# A nanobody against thymidine kinase

A tyrosine on a helix of our target, thymidine kinase, offered a broad aromatic face to the starting nanobody.

Target sequence: MAKLYFHYASMNAGKSTLLLQASYNYEERGMRTLLLTAALDDRAGHGRIASRIGLGSDALTFTEADDLYGVVEREIEQESDGRLACVFVDEAQFLSEAQVWQLARVVDRLNVPVMTYGLRTDFRGELFPGSKALLAIADSLREIRTICFCGKKATMVVRVDAEGKALSEGAQIDVGGNDKYVPYCREHWMEKTGRRPDRG

Starting nanobody: QVQLVESGGGLVQAGGSLRLSCAASGFTYRNVGLNWFRRAPGKEREFVAAISWNSNRTWYTDSVQGRFTISRDHAKNTVSLQMNSLRPEDTAVYYCAALVFVEDDHEQYWGQGTRVTVSA

A model of the two together, with the target as the first chain:
């Protein structure tokens, strides 16, 4: 039976590679997939996922205005066999709540699995809108494990500017900026961001 | 259960070659993609190369294309990375990673890493 999945990580490195290898697993069996990514992510170029790894897979982009149920329905209708094996969504943290429900309808009404990949929390320790909605309603939640420099599990991210300085404030989204996200365990995240724990 | 053990790291002069190896065990299914990542000092871990479960497809990051070759031995469940024409910017800890597909799920597992140092 089709399910809605959220694979969440504290860093981006390897996330798109995981998505593309999963997509290839379907393609090797002669099955068609649809790849979506946020219009705000231009690391691999507009409309492409992981071009640096030579996959050559193009992706459709989404903005908050897009009706993702309609997008998937049109992609099914464009092929003579009328089949779509899986929908992959990269940068799923940027989905709106409405779009997460649209993807749930893809699963429930079109019987197409939807695999979403994204970050859980921003650099301030707050949930992204898409991540919040996915954590609430996805059928499957899977943590993509990452490691802090200290060897502990990384569960948080720090945004660093072009000079490598950690940011603790600012807009949740850095469209077109040079900032990076570095994974840390919660203890080192607090240290790097200068946040003070509450007493007791 | 899942174990990944890298070997073959070391010190090499620029222009030289190294071959990294990773022994993978503890998988109950054949549907496993094998990967190499690296982490340079002060940087994020980055993708280097991957090979599909059936070895029909390989992927490389742009900076290593044509210099590095990933290969897989299905019988021994090992993956290798042949690194030629090494440059100082290839200096990093190299990690083997496995992407295991099980029914409706998948997980990524990591080795401990092996150090590669390329001197000028």
């Amino acid at each position: 039976m089709a399910k809605l999945y959220f694979h969440y990580a504290s860093m981006n490195a390897g996330k798109s590679t995981l998505l593309l290898q999963a997509s290839y697993n379907y393609e090797e069996r002669g099955m068609r997939t649809l790849l979506l990514t946020a219009a705000l992510d231009d690391r691999a170029g507009h409309g492409r996922i992981a071009s640096r790894i030579g996959l050559g897979s193009d992706a459709l982009t989404f903005t908050e205005a897009d009706d993702l149920y309609g997008v998937v329905e049109r992609e099914i209708e464009q092929e003579s066999d009328g089949r779509l094996a899986c929908v992959f969504v990269d940068e799923a943290q940027f989905l709106s709540e409405a779009q997460v429900w649209q993807l749930a309808r893809v699963v429930d009404r079109l019987n197409v699995p939807v695999m979403t990949y994204g970050l859980r929390t921003d650099f301030r320790g707050e949930l992204f809108p898409g991540s919040k909605a996915l954590l609430a309603i996805a059928d499957s939640l899977r943590e993509i494990r990452t490691i802090c420099f200290c060897g502990k599990k990384a569960t948080m991210v720090v945004r660093v500017d072009a000079e490598g300085k950690a940011l603790s404030e600012g807009a949740q989204i850095d469209v077109g900026g040079n900032d990076k996200y570095v994974p840390y365990c919660r203890e080192h995240w607090m240290e790097k961001t200068g946040r003070r724990p509450d007493r007791g | 259960q899942v174990q990944l053990v890298e070997s073959g790291g070391g010190l090499v002069q620029a222009g030289g070659s190294l071959r990294l190896s990773c022994a993978a065990s503890g998988f109950t299914y054949r549907n496993v993609g094998l990967n190499w990542f690296r982490r340079a000092p002060g940087k994020e871990r980055e993708f280097v190369a991957a090979i599909s479960w059936n070895s029909n497809r390989t992927w490389y990051t742009d900076s290593v294309q044509g210099r590095f070759t990933i290969s897989r031995d299905h019988a021994k469940n090992t993956v290798s990375l042949q690194m030629n024409s090494l440059r100082p910017e290839d200096t990093a800890v190299y990690y083997c990673a496995a992407l295991v597909f099980v029914e409706d799920d998948h997980e990524q597992y990591w080795g401990q890493g092996t150090r590669v140092t390329v001197s000028a």

That tyrosine was Y24, and the binder's CDR2 loop gathered around it, while CDR3 reached the target's strands at Y5, H7 and R142. Numbering runs sequentially along each chain, without an antibody scheme. Every structure and binding outcome here was computed rather than measured.

## N54Y and R57Y

We began in CDR2, with the starting nanobody as the working design. Tyrosines replaced N54, which grazed target Y24 and E28, and R57, which rested on Y24. With these replacements, the binder was predicted to bind worse. No reliable pose emerged, so contacts could not explain why.

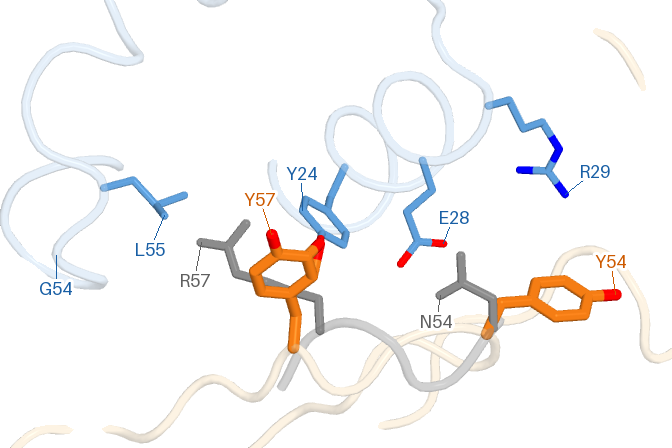
R57Y and N54Y, old side chains gray and new ones orange, with target Y24, E28, R29, G54 and L55 in blue. In every panel, a dashed line is a polar contact in that particular model; the text follows the consensus of the predictions, so the two can differ.

## W59F and H106F

Phenylalanine replaced CDR2's W59, which lay against target Q21, Y24 and L55, and CDR3's H106, which hydrogen-bonded to target H7 and Y117. The pair lowered predicted affinity. The pose was uncertain, but a smaller ring at 59 or lost hydrogen bonding at 106 could have mattered.

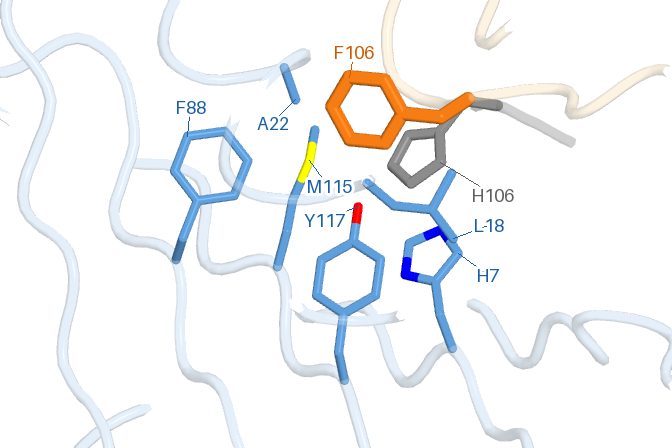
H106F among target H7, L18 and Y117.

## L34M and H106Y

Here H106, with those same partners, became tyrosine, and CDR1's L34, which brushed target Q21, became methionine. Predicted binding surpassed that of the working design, and both replacements were carried forward.

The pose shifted. Y106 lay against target H7, L18 and R142, with a backbone hydrogen bond to R142, and binder D104 gained a hydrogen bond to target Y5. M34 made no lasting contact, so the larger ring at 106 seemed the likelier contributor, though neither replacement was tested alone.

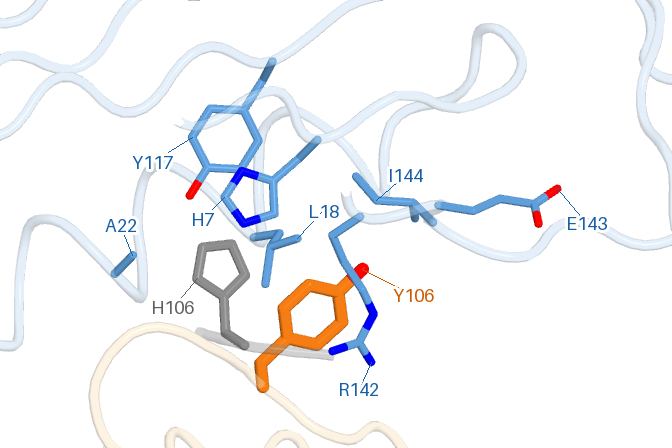
H106Y with target H7, L18, Y117 and R142.

## R57L and L99I

R57, on target Y24, became leucine, while CDR3's L99, which had started against target L18 and Q21, became isoleucine. The predicted effect was much weaker binding. Without a dependable pose, we could only suspect leucine's shorter reach or isoleucine's branching near the backbone.

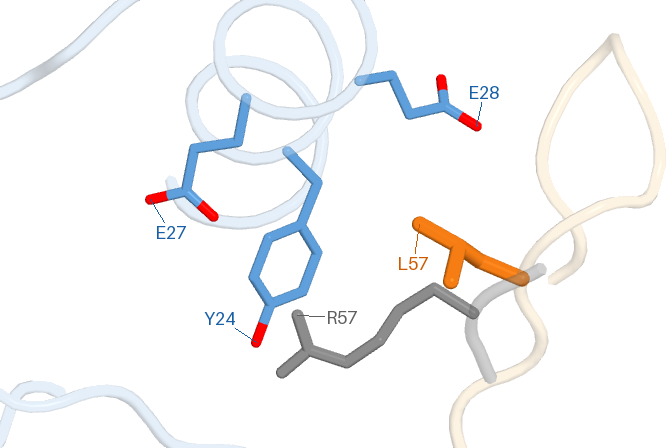
R57L beside target Y24, E27 and E28.

## N54D and D105R

N54, skimming target Y24 and E28, became aspartate, and CDR3's D105, salt-bridged to target R142, became arginine. With both made, the binder was expected to bind far worse. Its placement was unresolved, but each replacement risked repulsion: D54 near E28, and R105 near R142.

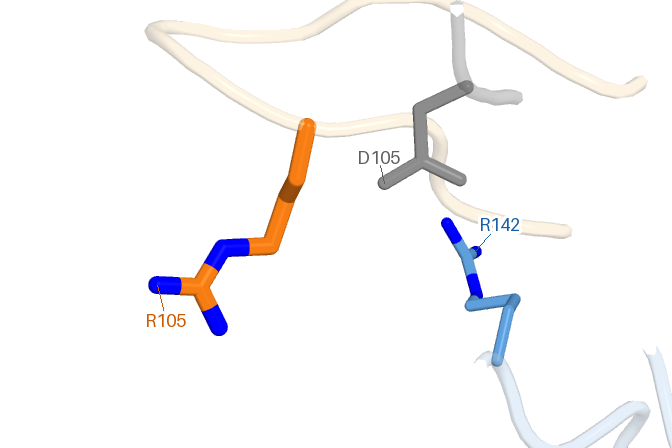
D105R and target R142, with the variant laid onto the earlier pose.

## N56V and W59Y

In CDR2, valine replaced N56, at the fringe of target Y24, and tyrosine replaced W59, now against target Q21 and Y24. Together they sharply lowered computed affinity. No clear pose formed; perhaps a single ring could not cover what tryptophan had.

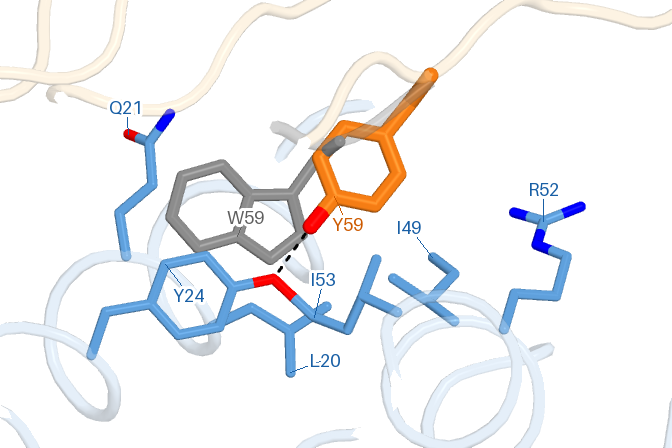
W59Y near target L20, Q21 and Y24.

## W53R and F101S

CDR2's W53, against target E28, became arginine, and CDR3's F101, spanning target L18, Q21, A22 and N25, became serine. Modelled binding resembled that of the working design, which stayed unchanged.

In a shifted pose, R53 hydrogen-bonded to target N25, while S101 held no steady contact. Binder N35, F37 and F47 lost contacts with the helix, but D104 and D105 gained hydrogen bonds to target R142 and E143, respectively, despite D105 and E143 sharing a charge. Gains and losses may have cancelled.

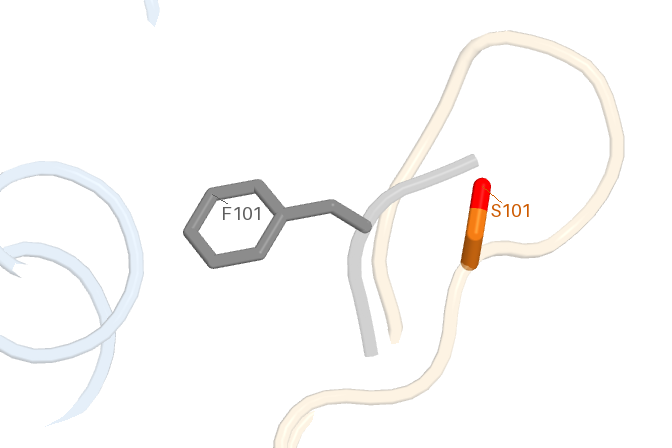
F101S, with the old binder laid onto the new pose and no target residue close enough to draw.

## N54I and F101S

F101S again removed the ring from the target's helix, now with isoleucine replacing N54 at the edge of target Y24 and E28. The predicted effect was weaker binding, with no trustworthy pose. Perhaps isoleucine was costly, or W53R had previously compensated for the missing ring.

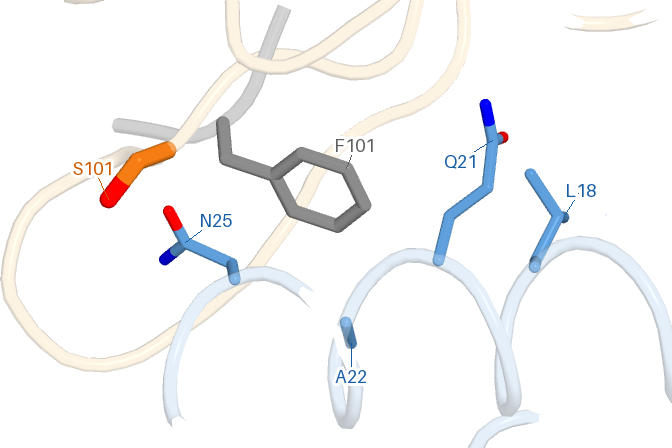
F101S with target L18, Q21, A22 and N25.

## F101L and Y106D

This variant exchanged both F101, on the target's helix, and Y106, against target H7, L18 and R142. Given leucine and aspartate there, the binder was predicted to bind far worse. It could not be placed reliably, though a small charged group would plausibly suit the nonpolar L18 poorly.

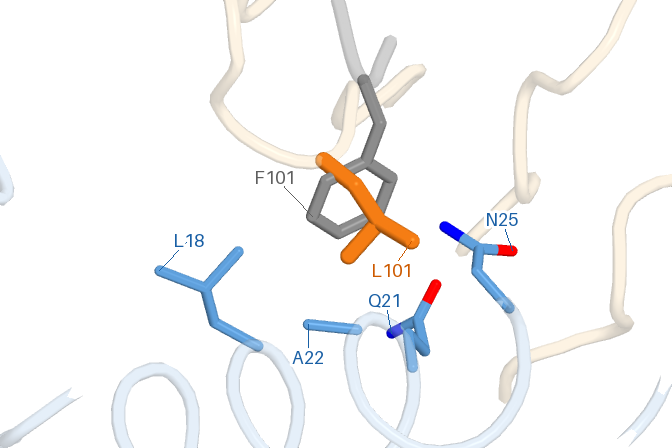
F101L laid onto the earlier pose, with target L18, Q21, A22 and N25.

## W59H and Y106I

Histidine replaced W59, on target Q21 and Y24, and isoleucine replaced Y106, on target H7, L18 and R142. This cut predicted affinity steeply. New contacts were unclear, but shrinking aromatic residues in both loops probably sacrificed packing.

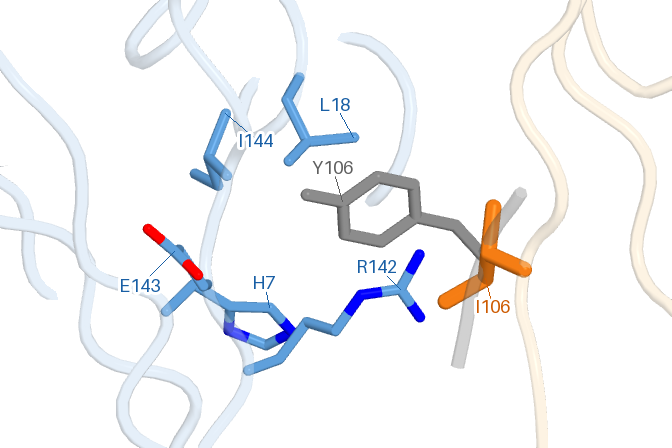
Y106I laid onto the earlier pose, with target H7, L18 and R142.

## R57L and W59F

R57 and W59, both leaning on target Y24, became leucine and phenylalanine. Computed binding trailed far behind that of the working design. No convincing pose appeared; the smaller side chains may have left Y24 poorly covered.

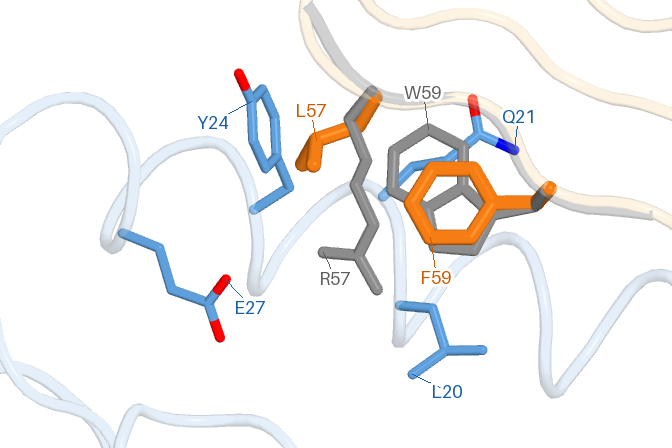
W59F and R57L laid onto the earlier pose, with target L20, Q21, Y24 and E27.

## R57L and F101R

Leucine again replaced R57 beside target Y24, while arginine replaced F101 along target L18, Q21, A22 and N25. The expected effect was much weaker binding. The geometry was unsettled, leaving both the loss of R57 and a charge near L18 as possible causes.

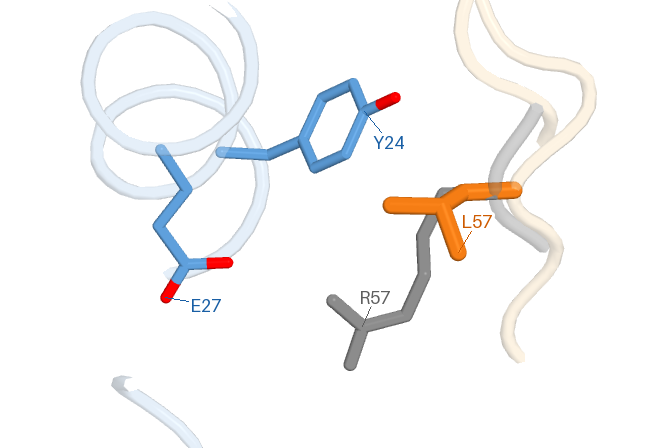
R57L laid onto the earlier pose, with target Y24 and E27.

## R57W and D104M

R57, on target Y24, became tryptophan, and D104, which touched and hydrogen-bonded to target Y5, became methionine. So altered, the binder was modelled to bind far worse. No firm pose resulted, but these nonpolar side chains presumably could not stand in for the charged ones.

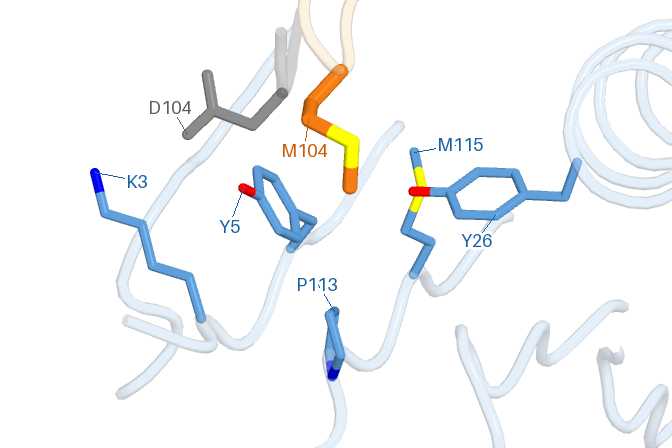
D104M near target K3, Y5, Y26 and M115.

## N31I and S55E

Neither CDR1's N31 nor CDR2's S55 touched the target consistently; they became isoleucine and glutamate. The pair greatly raised predicted affinity, and this variant became the working design.

E55 settled against target Y24 and E28, while I31 made no steady contact. Binder V32 gained contact with target N25, and binder I51 a backbone hydrogen bond to target Q21. Meanwhile, binder W53 left target E28, F101 left target L18 and Q21, and R30 approached the like-charged target R29. Glutamate's longer reach may have helped despite the acidic E28, or I31 may have reshaped CDR1.

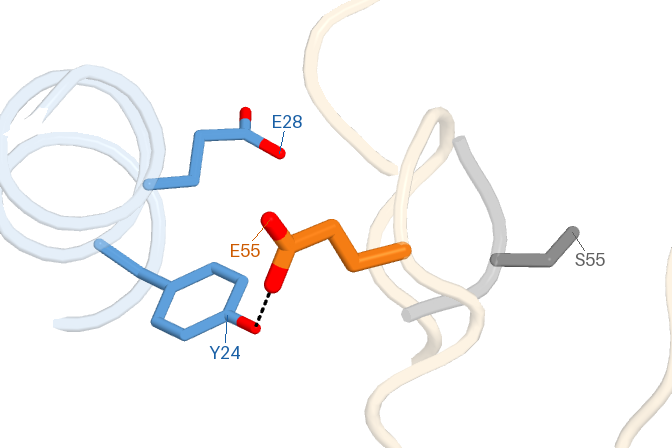
S55E with target Y24 and E28.

## R57L and W59F alongside I31 and E55

This pair returned in the new working design, where R57 met target Y24 and W59 met target Y24 and L55. Predicted binding again fell far short of the working design's, without a credible pose. Apparently E55 could not substitute for their packing.

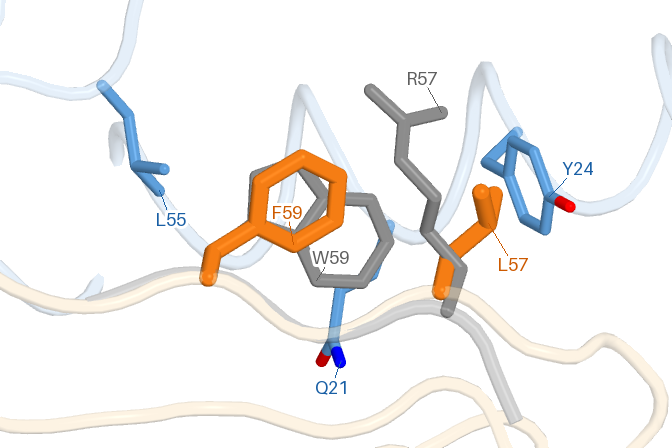
W59F and R57L laid onto the earlier pose, with target Q21, Y24 and L55.

## W59E and Q108L

W59, against target Y24 and L55, became glutamate, and CDR3's Q108, grazing target G14 and L18, became leucine. The computed effect was far weaker binding.

E59 only brushed target L20, Y24 and G54, and binder S52, L99 and D104 lost packing against target Y24, A22 and Y5, respectively. L108 did rest on target L18, binder E44 met target P183, and R57 salt-bridged to target E27. Those gains seemingly could not repay the lost packing.

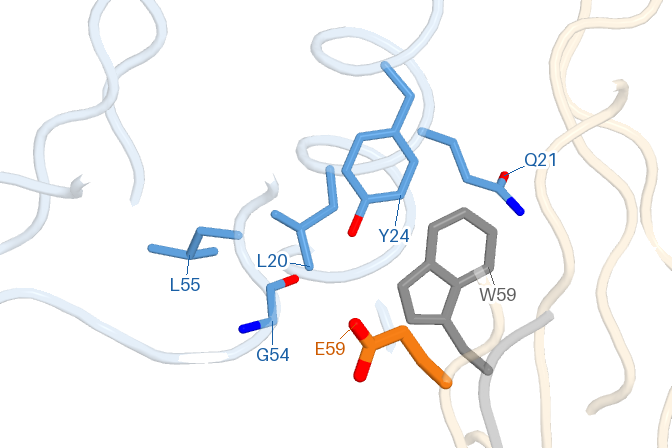
W59E among target L20, Q21, Y24, G54 and L55.

## N31I, L34M, S55E and H106Y together

The best design carried these four replacements and was predicted to bind far better than the start, with moderate confidence in its interface.

Final sequence: QVQLVESGGGLVQAGGSLRLSCAASGFTYRIVGMNWFRRAPGKEREFVAAISWNENRTWYTDSVQGRFTISRDHAKNTVSLQMNSLRPEDTAVYYCAALVFVEDDYEQYWGQGTRVTVSA

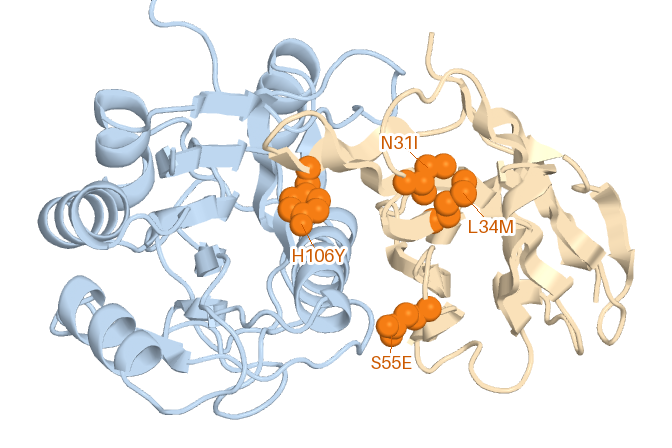
The final complex, target pale blue and binder pale orange, with side chains that differ from the start as orange spheres.

So what did this target want? Around its Y24, the predictions favored binder S52, the long side chains of E55 and R57, and the broad ring of W59. Along that helix, they favored nonpolar F37, F47 and L99, with N35 hydrogen-bonding to target Q21. On the strands, acidic binder residues met basic partners: D104 with target K3, and D105 and E107 with target R142.

At binder position 106, the predictions favored tyrosine, which can both pack and hydrogen-bond. Its exact seat was less certain, since the final model placed it by target A22, N25, Y26 and M115, away from its earlier partners.

Because replacements came in pairs, the cautions remained inferences. Still, every variant that replaced R57 or W59 fared worse, and the predictions also argued against replacing N54, removing the acids at 104 and 105, or giving up the ring at 106.